Q: The target is the RNA-binding protein Hfq from Pseudomonas syringae pv. tomato.

Target sequence: MSKGHSLQDPYLNTLRKEKVGVSIYLVNGIKLQGTIESFDQFVILLKNTVSQMVYKHAISTVVPVRPIRLPSATDADGADAEPGNA

Starting minibinder: SEYVVKAKDPKEFKRIAEKLLEEHGYVIIAVPADEEEYKKFKNKIDKVIKELAKKFPNAPIIIRLVQ

Computed backbone of the complex, before any changes:
């Protein structure tokens, strides 16, 4: 039943593209805030006054400061080309 | 437990980070680097970080880039 994809590219990519402020909660209760500048399969580059590499293995959740709209199958058909490979 | 780490030796980095993870359950490492230097640093320590994440699967690891 485990998906193993709780921090999948579409969610993070939407937050990055729309420059939505996020709170990243770590499993020990640490909270980090900023915008997502980039990410790959292991790490998120979170930016505010400093840049921080936040390793995904111990991230509990990524919470946007405002609602976001995730791509759907219908919307994906009309999406612009993006160099969003991470 | 924040401190500045010079990225000259991945083995020394691993030893220090491992000790801090054991003592505090997380580590924040401040590295004096711009974006290009951070890529070189990441490449040098990528294997070390993967080993630490396996050994401490619930312990946060954060690298803070400072200028």
């Amino acid at each position: 039943m485990s998906k193993g994809h709780s921090l999948q590219d579409p969610y993070l990519n939407t937050l990055r593209k729309e420059k939505v402020g996020v709170s990243i909660y770590l499993v020990n209760g640490i909270k980090l805030q900023g915008t997502i500048e980039s990410f790959d399969q292991f790490v998120i580059l979170l930016k505010n006054t400093v840049s921080q590499m936040v390793y995904k293995h111990a991230i509990s959740t990524v919470v946007p400061v405002r609602p976001i709209r995730l791509p759907s199958a219908t919307d994906a058909d009309g999406a612009d080309a993006e160099p969003g490979n991470a | 437990s924040e401190y500045v780490v010079k990225a000259k030796d991945p083995k020394e980095f691993k030893r220090i980070a491992e000790k801090l993870l054991e003592e505090h359950g997380y580590v924040i490492i401040a590295v004096p680097a711009d974006e290009e230097e951070y890529k070189k640093f990441k490449n040098k320590i990528d294997k070390v970080i993967k080993e630490l994440a396996k050994k401490f699967p619930n312990a946060p690891i954060i690298i803070r880039l400072v200028q």

All structures and changes in binding here are predicted, not measured.

In the first trial, is the I49L variant a weaker or stronger partner for the target?

A: Much weaker, by prediction. Binder Ile49, in helix 2, rests against target Tyr55, and with leucine the binder cannot be placed reliably. The two side chains are equal in size, so their branching probably matters. The starting design remains the baseline, the best so far, on which each mutation is made.

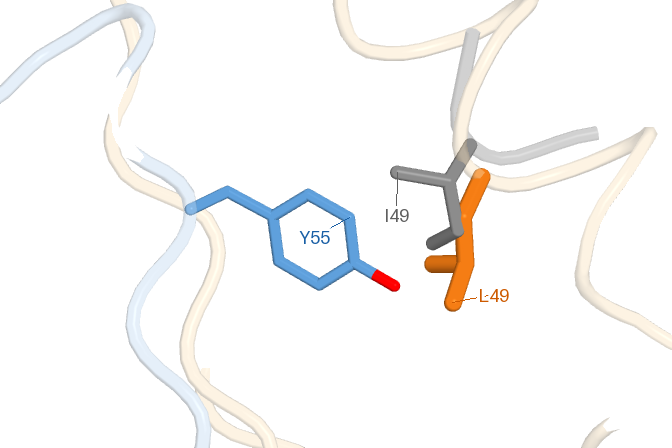
I49L beside target Tyr55, with the old side chain gray, the new one orange and the target blue. Dashes in these pictures mark polar contacts in a single prediction; the discussion ignores those that don't recur across predictions.

Q: Is binding gained or reduced with P60I?

A: Sharply reduced, in the prediction. Binder Pro60, in the loop before strand 3, nestles against target Leu26, Val27, Asn28 and Ala58. Isoleucine leaves the bound arrangement uncertain, perhaps because it lacks the ring that shapes this loop.

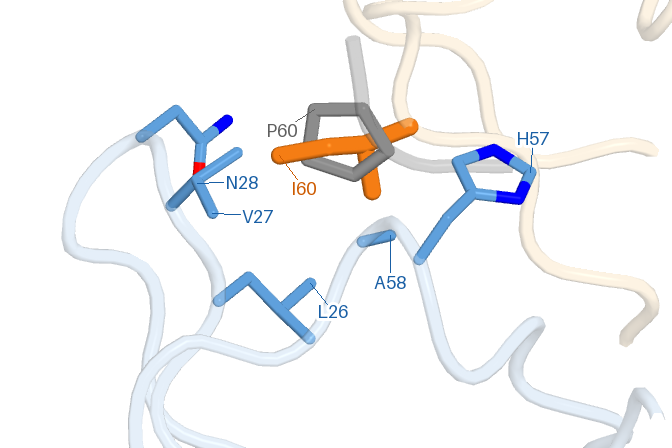
P60I with target Leu26, Val27, Asn28, His57 and Ala58.

Q: Does I62L make the binder bind the target better?

A: No, it is predicted to bind far worse. Binder Ile62, on strand 3, contacts target Leu26, Leu32 and Gln52, while the leucine variant yields no convincing complex. Isoleucine branches near the backbone and favors strands, which may suit it here.

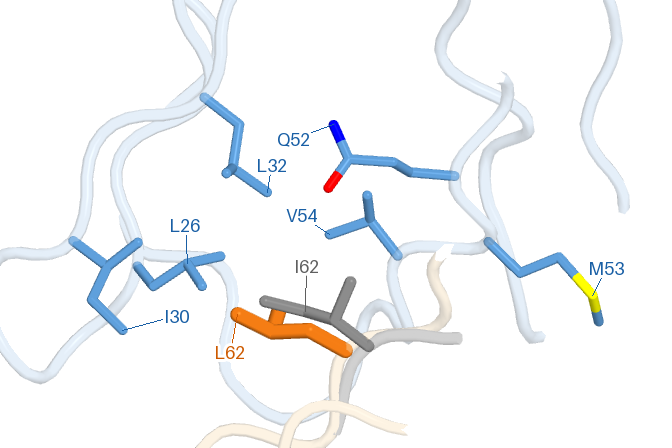
I62L, laid onto the earlier design's pose, with target Leu26, Ile30, Leu32, Gln52, Met53 and Val54.

Q: Is the A53I variant a weaker or stronger partner?

A: Stronger, the prediction suggests. Binder position 53, in helix 2, touches target His57 before and after. The larger nonpolar side chain plausibly covers more of the histidine ring. A53I joins the baseline.

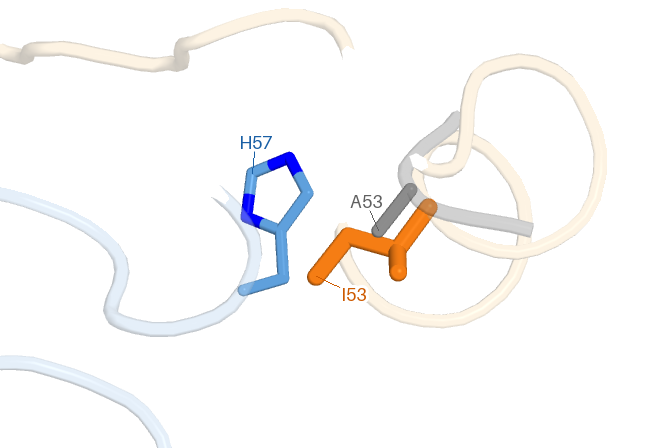
A53I beside target His57.

Q: Is binding gained or reduced with A59L?

A: Neither; predicted binding is about the same. Binder Ala59, in a loop, hydrogen-bonds to target His57 through its backbone, and leucine does likewise. The baseline keeps alanine.

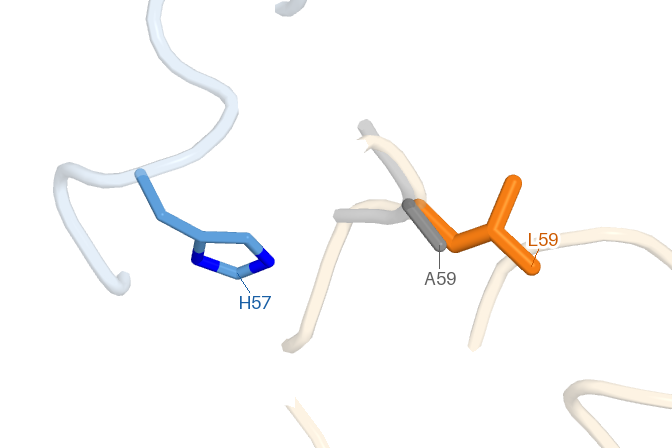
A59L beside target His57.

Q: Does P60F improve binding?

A: No, predicted binding falls steeply. Binder Pro60's fit against target Leu26, Val27, Asn28 and Ala58 gives way to a complex with no dependable arrangement. As with isoleucine, hydrophobic bulk seems no substitute for proline's compact, rigid shape.

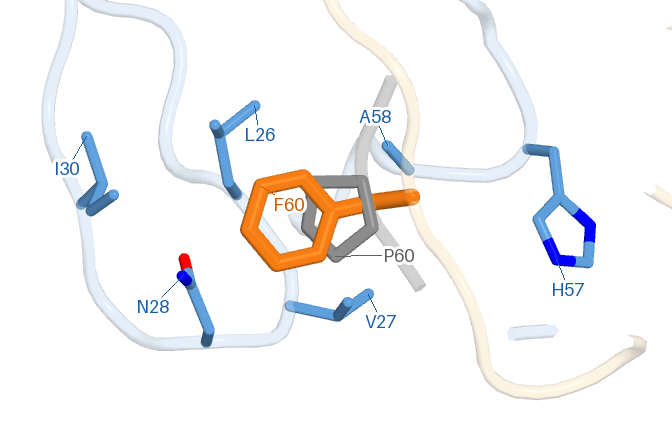
P60F with target Leu26, Val27, Asn28, Ile30, His57 and Ala58.

Q: Does K50Y make a weaker or stronger partner?

A: Apparently neither, as modelled. Binder Lys50, in helix 2, lies against target Phe42, and so does tyrosine. Pairing aromatic rings brings no evident advantage, so lysine stays.

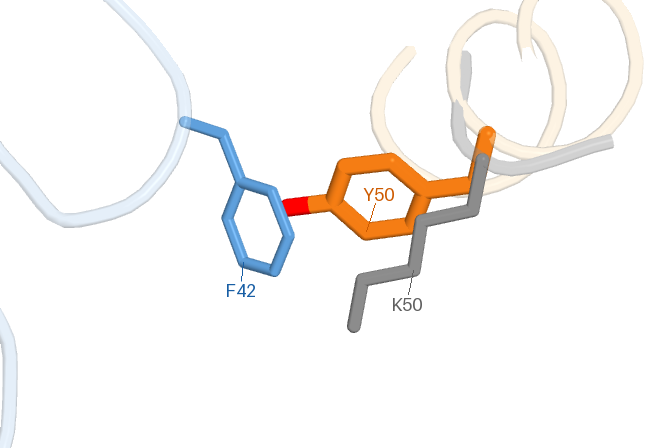
K50Y beside target Phe42.

Q: Is binding gained or reduced with A59M?

A: Neither, by prediction. Methionine preserves the binder loop's backbone hydrogen bond to target His57, but its long side chain finds no lasting contact of its own. It is not carried forward.

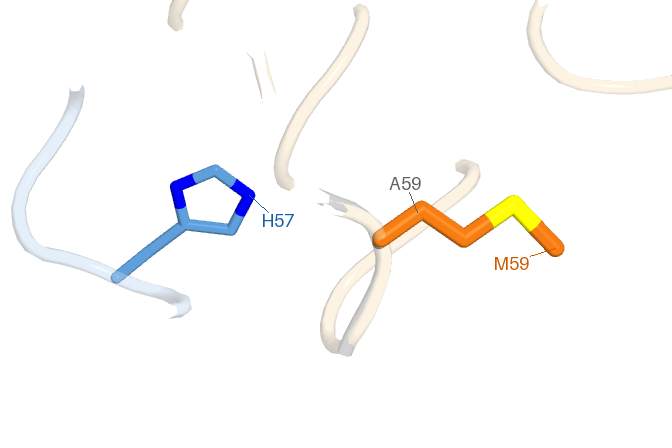
A59M beside target His57.

Q: Does K42D help the binder hold the target?

A: No, it is expected to bind worse. Binder Lys42, in helix 2, forms a salt bridge with target Asp40 and leans on target Met53. Aspartate loses both interactions, probably because it is short and carries the same charge as its former partner.

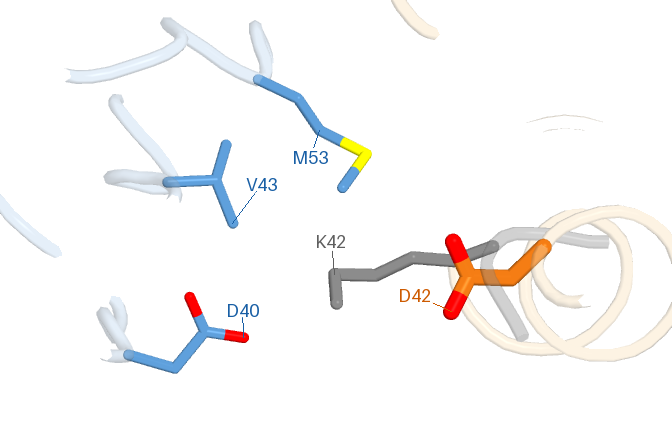
K42D with target Asp40, Val43 and Met53.

Q: Is the K50M variant a weaker or stronger partner?

A: Neither, the prediction suggests. Methionine gives up binder Lys50's contact with target Phe42 at no clear cost. Together with the tyrosine trial, this implies that the contact contributes little. The baseline is unchanged.

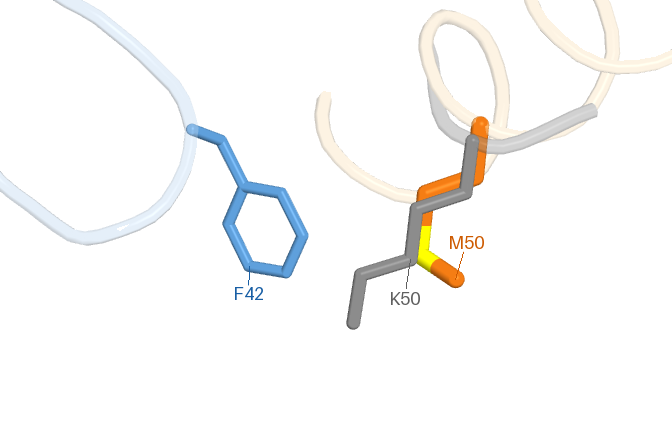
K50M beside target Phe42.

Q: Is binding gained or reduced with I61L?

A: Neither; computed binding holds roughly level. Binder Ile61, on strand 3, makes a backbone-to-backbone hydrogen bond with target Tyr55 and touches both that residue and target His57. Leucine loses only the histidine contact. Isoleucine stays, though this position tolerates the swap that binder positions 49 and 62 do not.

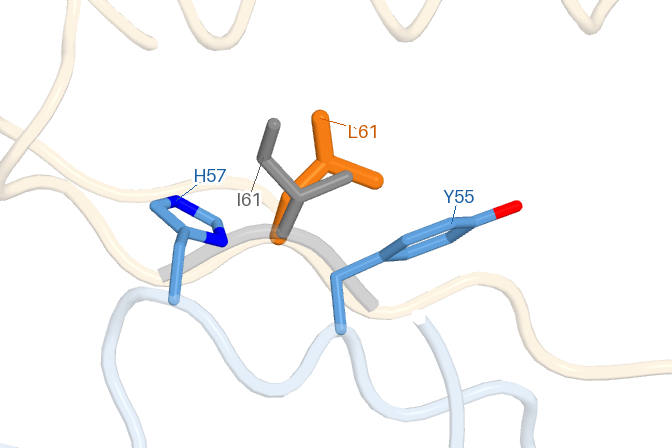
I61L with target Tyr55 and His57.

Q: Does A59S make the binder bind better?

A: No, predicted binding stays about the same. Small, polar serine maintains the binder's hydrogen bond to target His57, as expected for a bond made by the backbone. Alanine remains in the baseline.

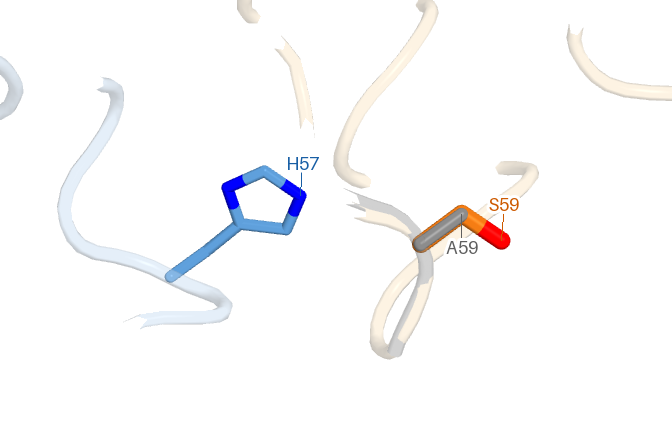
A59S beside target His57.

Q: Is the F13L variant a weaker or stronger partner?

A: Stronger, as modelled. Binder position 13, in helix 1, has no stable contact with the target as either residue. Elsewhere, binder Asp46 gains a hydrogen bond to target Tyr55, while also nearing the like-charged target Asp40. Leucine may alter how the binder's helices settle, but the contacts don't establish the cause. F13L joins A53I in the baseline.

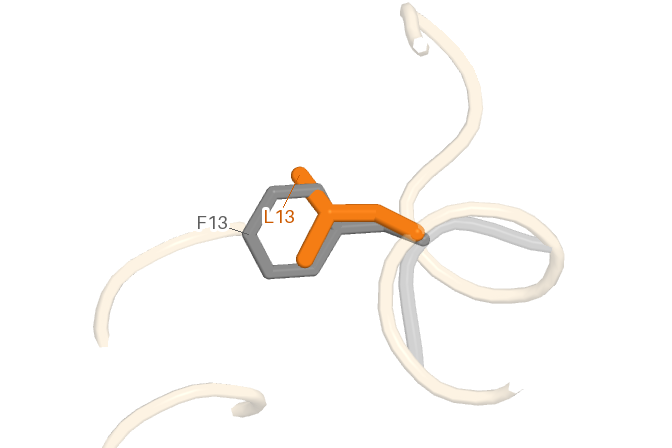
F13L, with no target residue near enough to be drawn.

Q: Is binding gained or reduced with A59K?

A: Neither, according to the prediction. The binder's backbone bond to target His57 survives again, so nonpolar, polar and positive side chains all seem acceptable here. Lysine is not adopted.

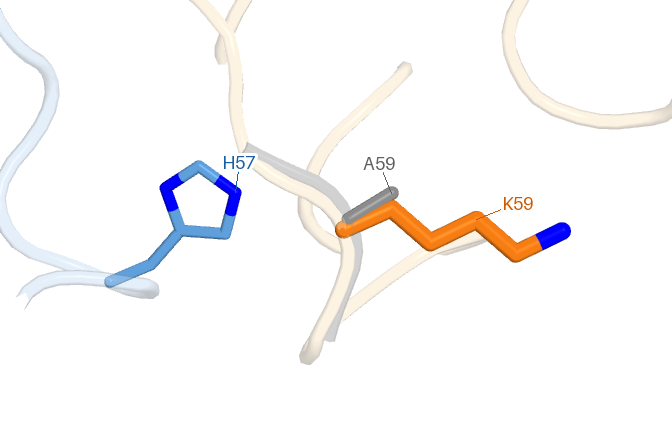
A59K beside target His57.

Q: Does I45T improve binding?

A: No, predicted binding drops. Binder Ile45, in helix 2, only grazes target Tyr55, and threonine makes no consistent contact. Binder Glu35 also loses its salt bridge to target Lys47, its hydrogen bond to target Ser51 and its proximity to target Glu37. The isoleucine may help position the helix, a job a smaller, polar residue does less well.

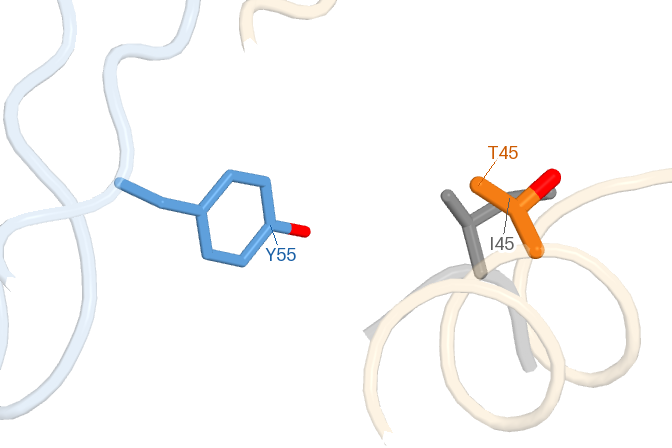
I45T beside target Tyr55.

Q: Is the E35S variant a weaker or stronger partner?

A: Weaker, by prediction. In the baseline, binder Glu35 in helix 2 pairs with target Lys47 and both touches and hydrogen-bonds to target Ser51, despite the negative target Glu37 nearby. Serine keeps none of this, and binder Asp46 also loses its bond to target Tyr55 and its closeness to target Asp40. Any relief from repulsion apparently fails to cover the losses.

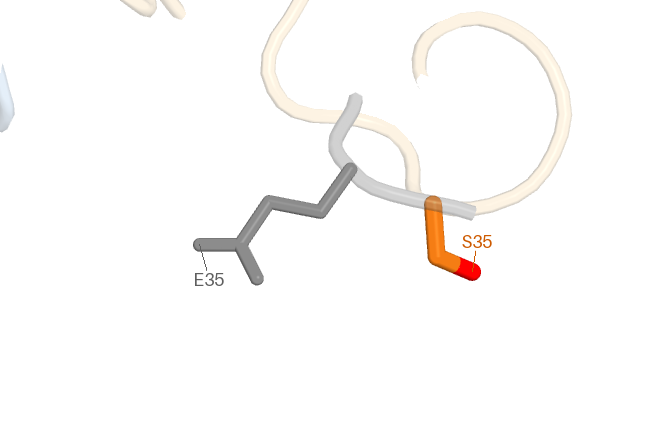
E35S, with the old binder laid onto the new pose and no target residue near enough to be drawn.

Q: Is binding gained or reduced with E35H?

A: Reduced, in the prediction. Histidine loses the contacts with target Lys47 and Ser51, and binder Asp46 disengages as before. With both a small and a larger polar replacement faring worse, glutamate's negative charge and reach look important.

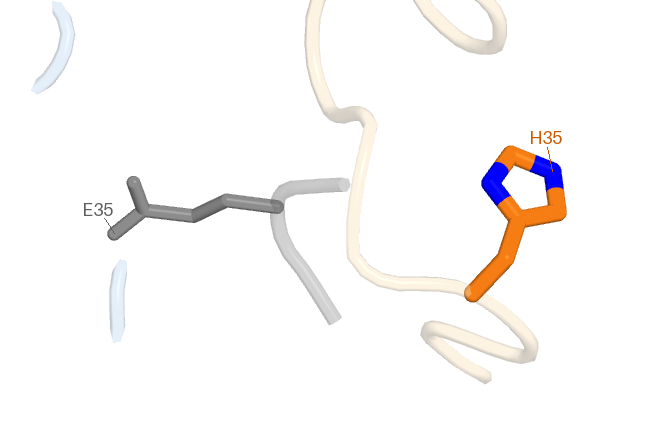
E35H, with the old binder laid onto the new pose and no target residue within drawing range.

Q: Does D46Y make the binder bind better?

A: No, computed binding stays about the same. Tyrosine at this helix 2 position loses the hydrogen bond to target Tyr55 but removes a negative charge near target Asp40. Binder Tyr38 now meets target Leu45 and binder Phe41 meets target Met53, while binder Glu35 no longer packs against target Ser51. These shifts may cancel out. Aspartate stays.

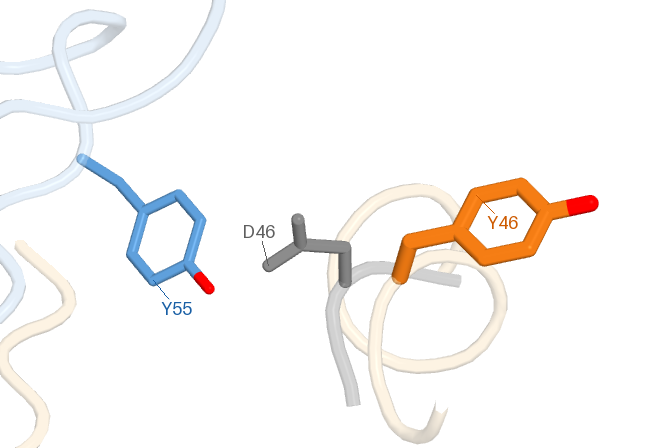
D46Y beside target Tyr55.

Q: Is the Y26L variant a weaker or stronger partner?

A: Apparently neither, as modelled. Binder Tyr26, in a loop, rests on target Ile30, whereas leucine only brushes target Asn28 and Ile30. Binder Pro60 also loses touch with target Val27, and binder Ile62 with target Leu26. The contacts don't explain why this costs so little. The baseline keeps tyrosine.

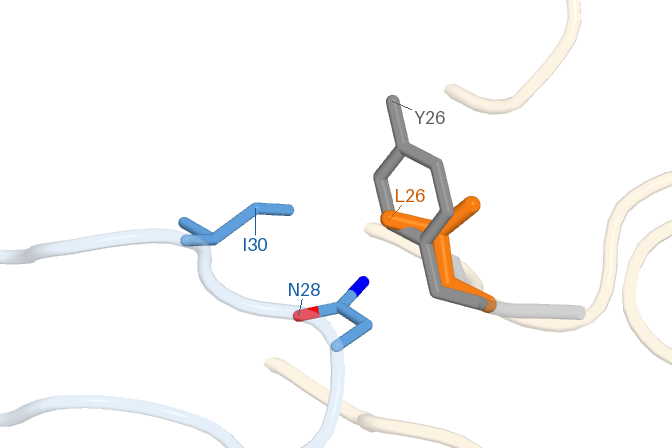
Y26L with target Asn28 and Ile30.

Q: Which design comes out best overall?

A: The F13L/A53I variant, which is predicted to bind far better than the starting design and has a confidently modelled interface.

Final sequence: SEYVVKAKDPKELKRIAEKLLEEHGYVIIAVPADEEEYKKFKNKIDKVIKELIKKFPNAPIIIRLVQ

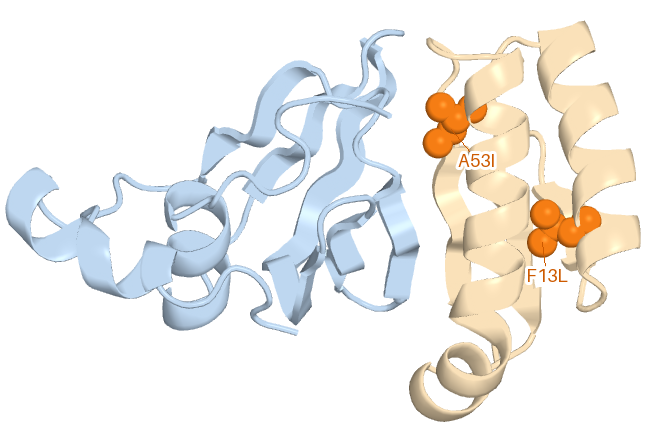
The whole final complex, with the target pale blue, the binder pale orange and the side chains changed by F13L/A53I as orange spheres.

Q: What does this target want from a binder?

A: The predictions favor a strand that pairs with the target's own, with the backbones of binder Ile61, Ile63 and Leu65 bonding to target Tyr55, Met53 and Ser51, respectively. Just before that strand, they favor proline at binder position 60, against the target's Leu26 to Asn28 stretch and Ala58. Isoleucine is preferred at binder position 62, beside target Leu26 and Gln52.

Along binder helix 2, they favor isoleucine at 49 against target Tyr55, at 53 against target His57, and at 45, perhaps as a support. They also favor complementary charges, with binder Lys42 facing target Asp40 and binder Glu35 facing target Lys47. Away from the interface, leucine does better than phenylalanine at binder position 13.

Binder positions 26, 46, 50, 59 and 61 accept the replacements tried, without predicted gain. The changes to avoid most are replacing binder Pro60 with a bulky hydrophobic residue and swapping binder Ile49 or Ile62 for leucine, followed by breaking either salt bridge or putting threonine at binder position 45.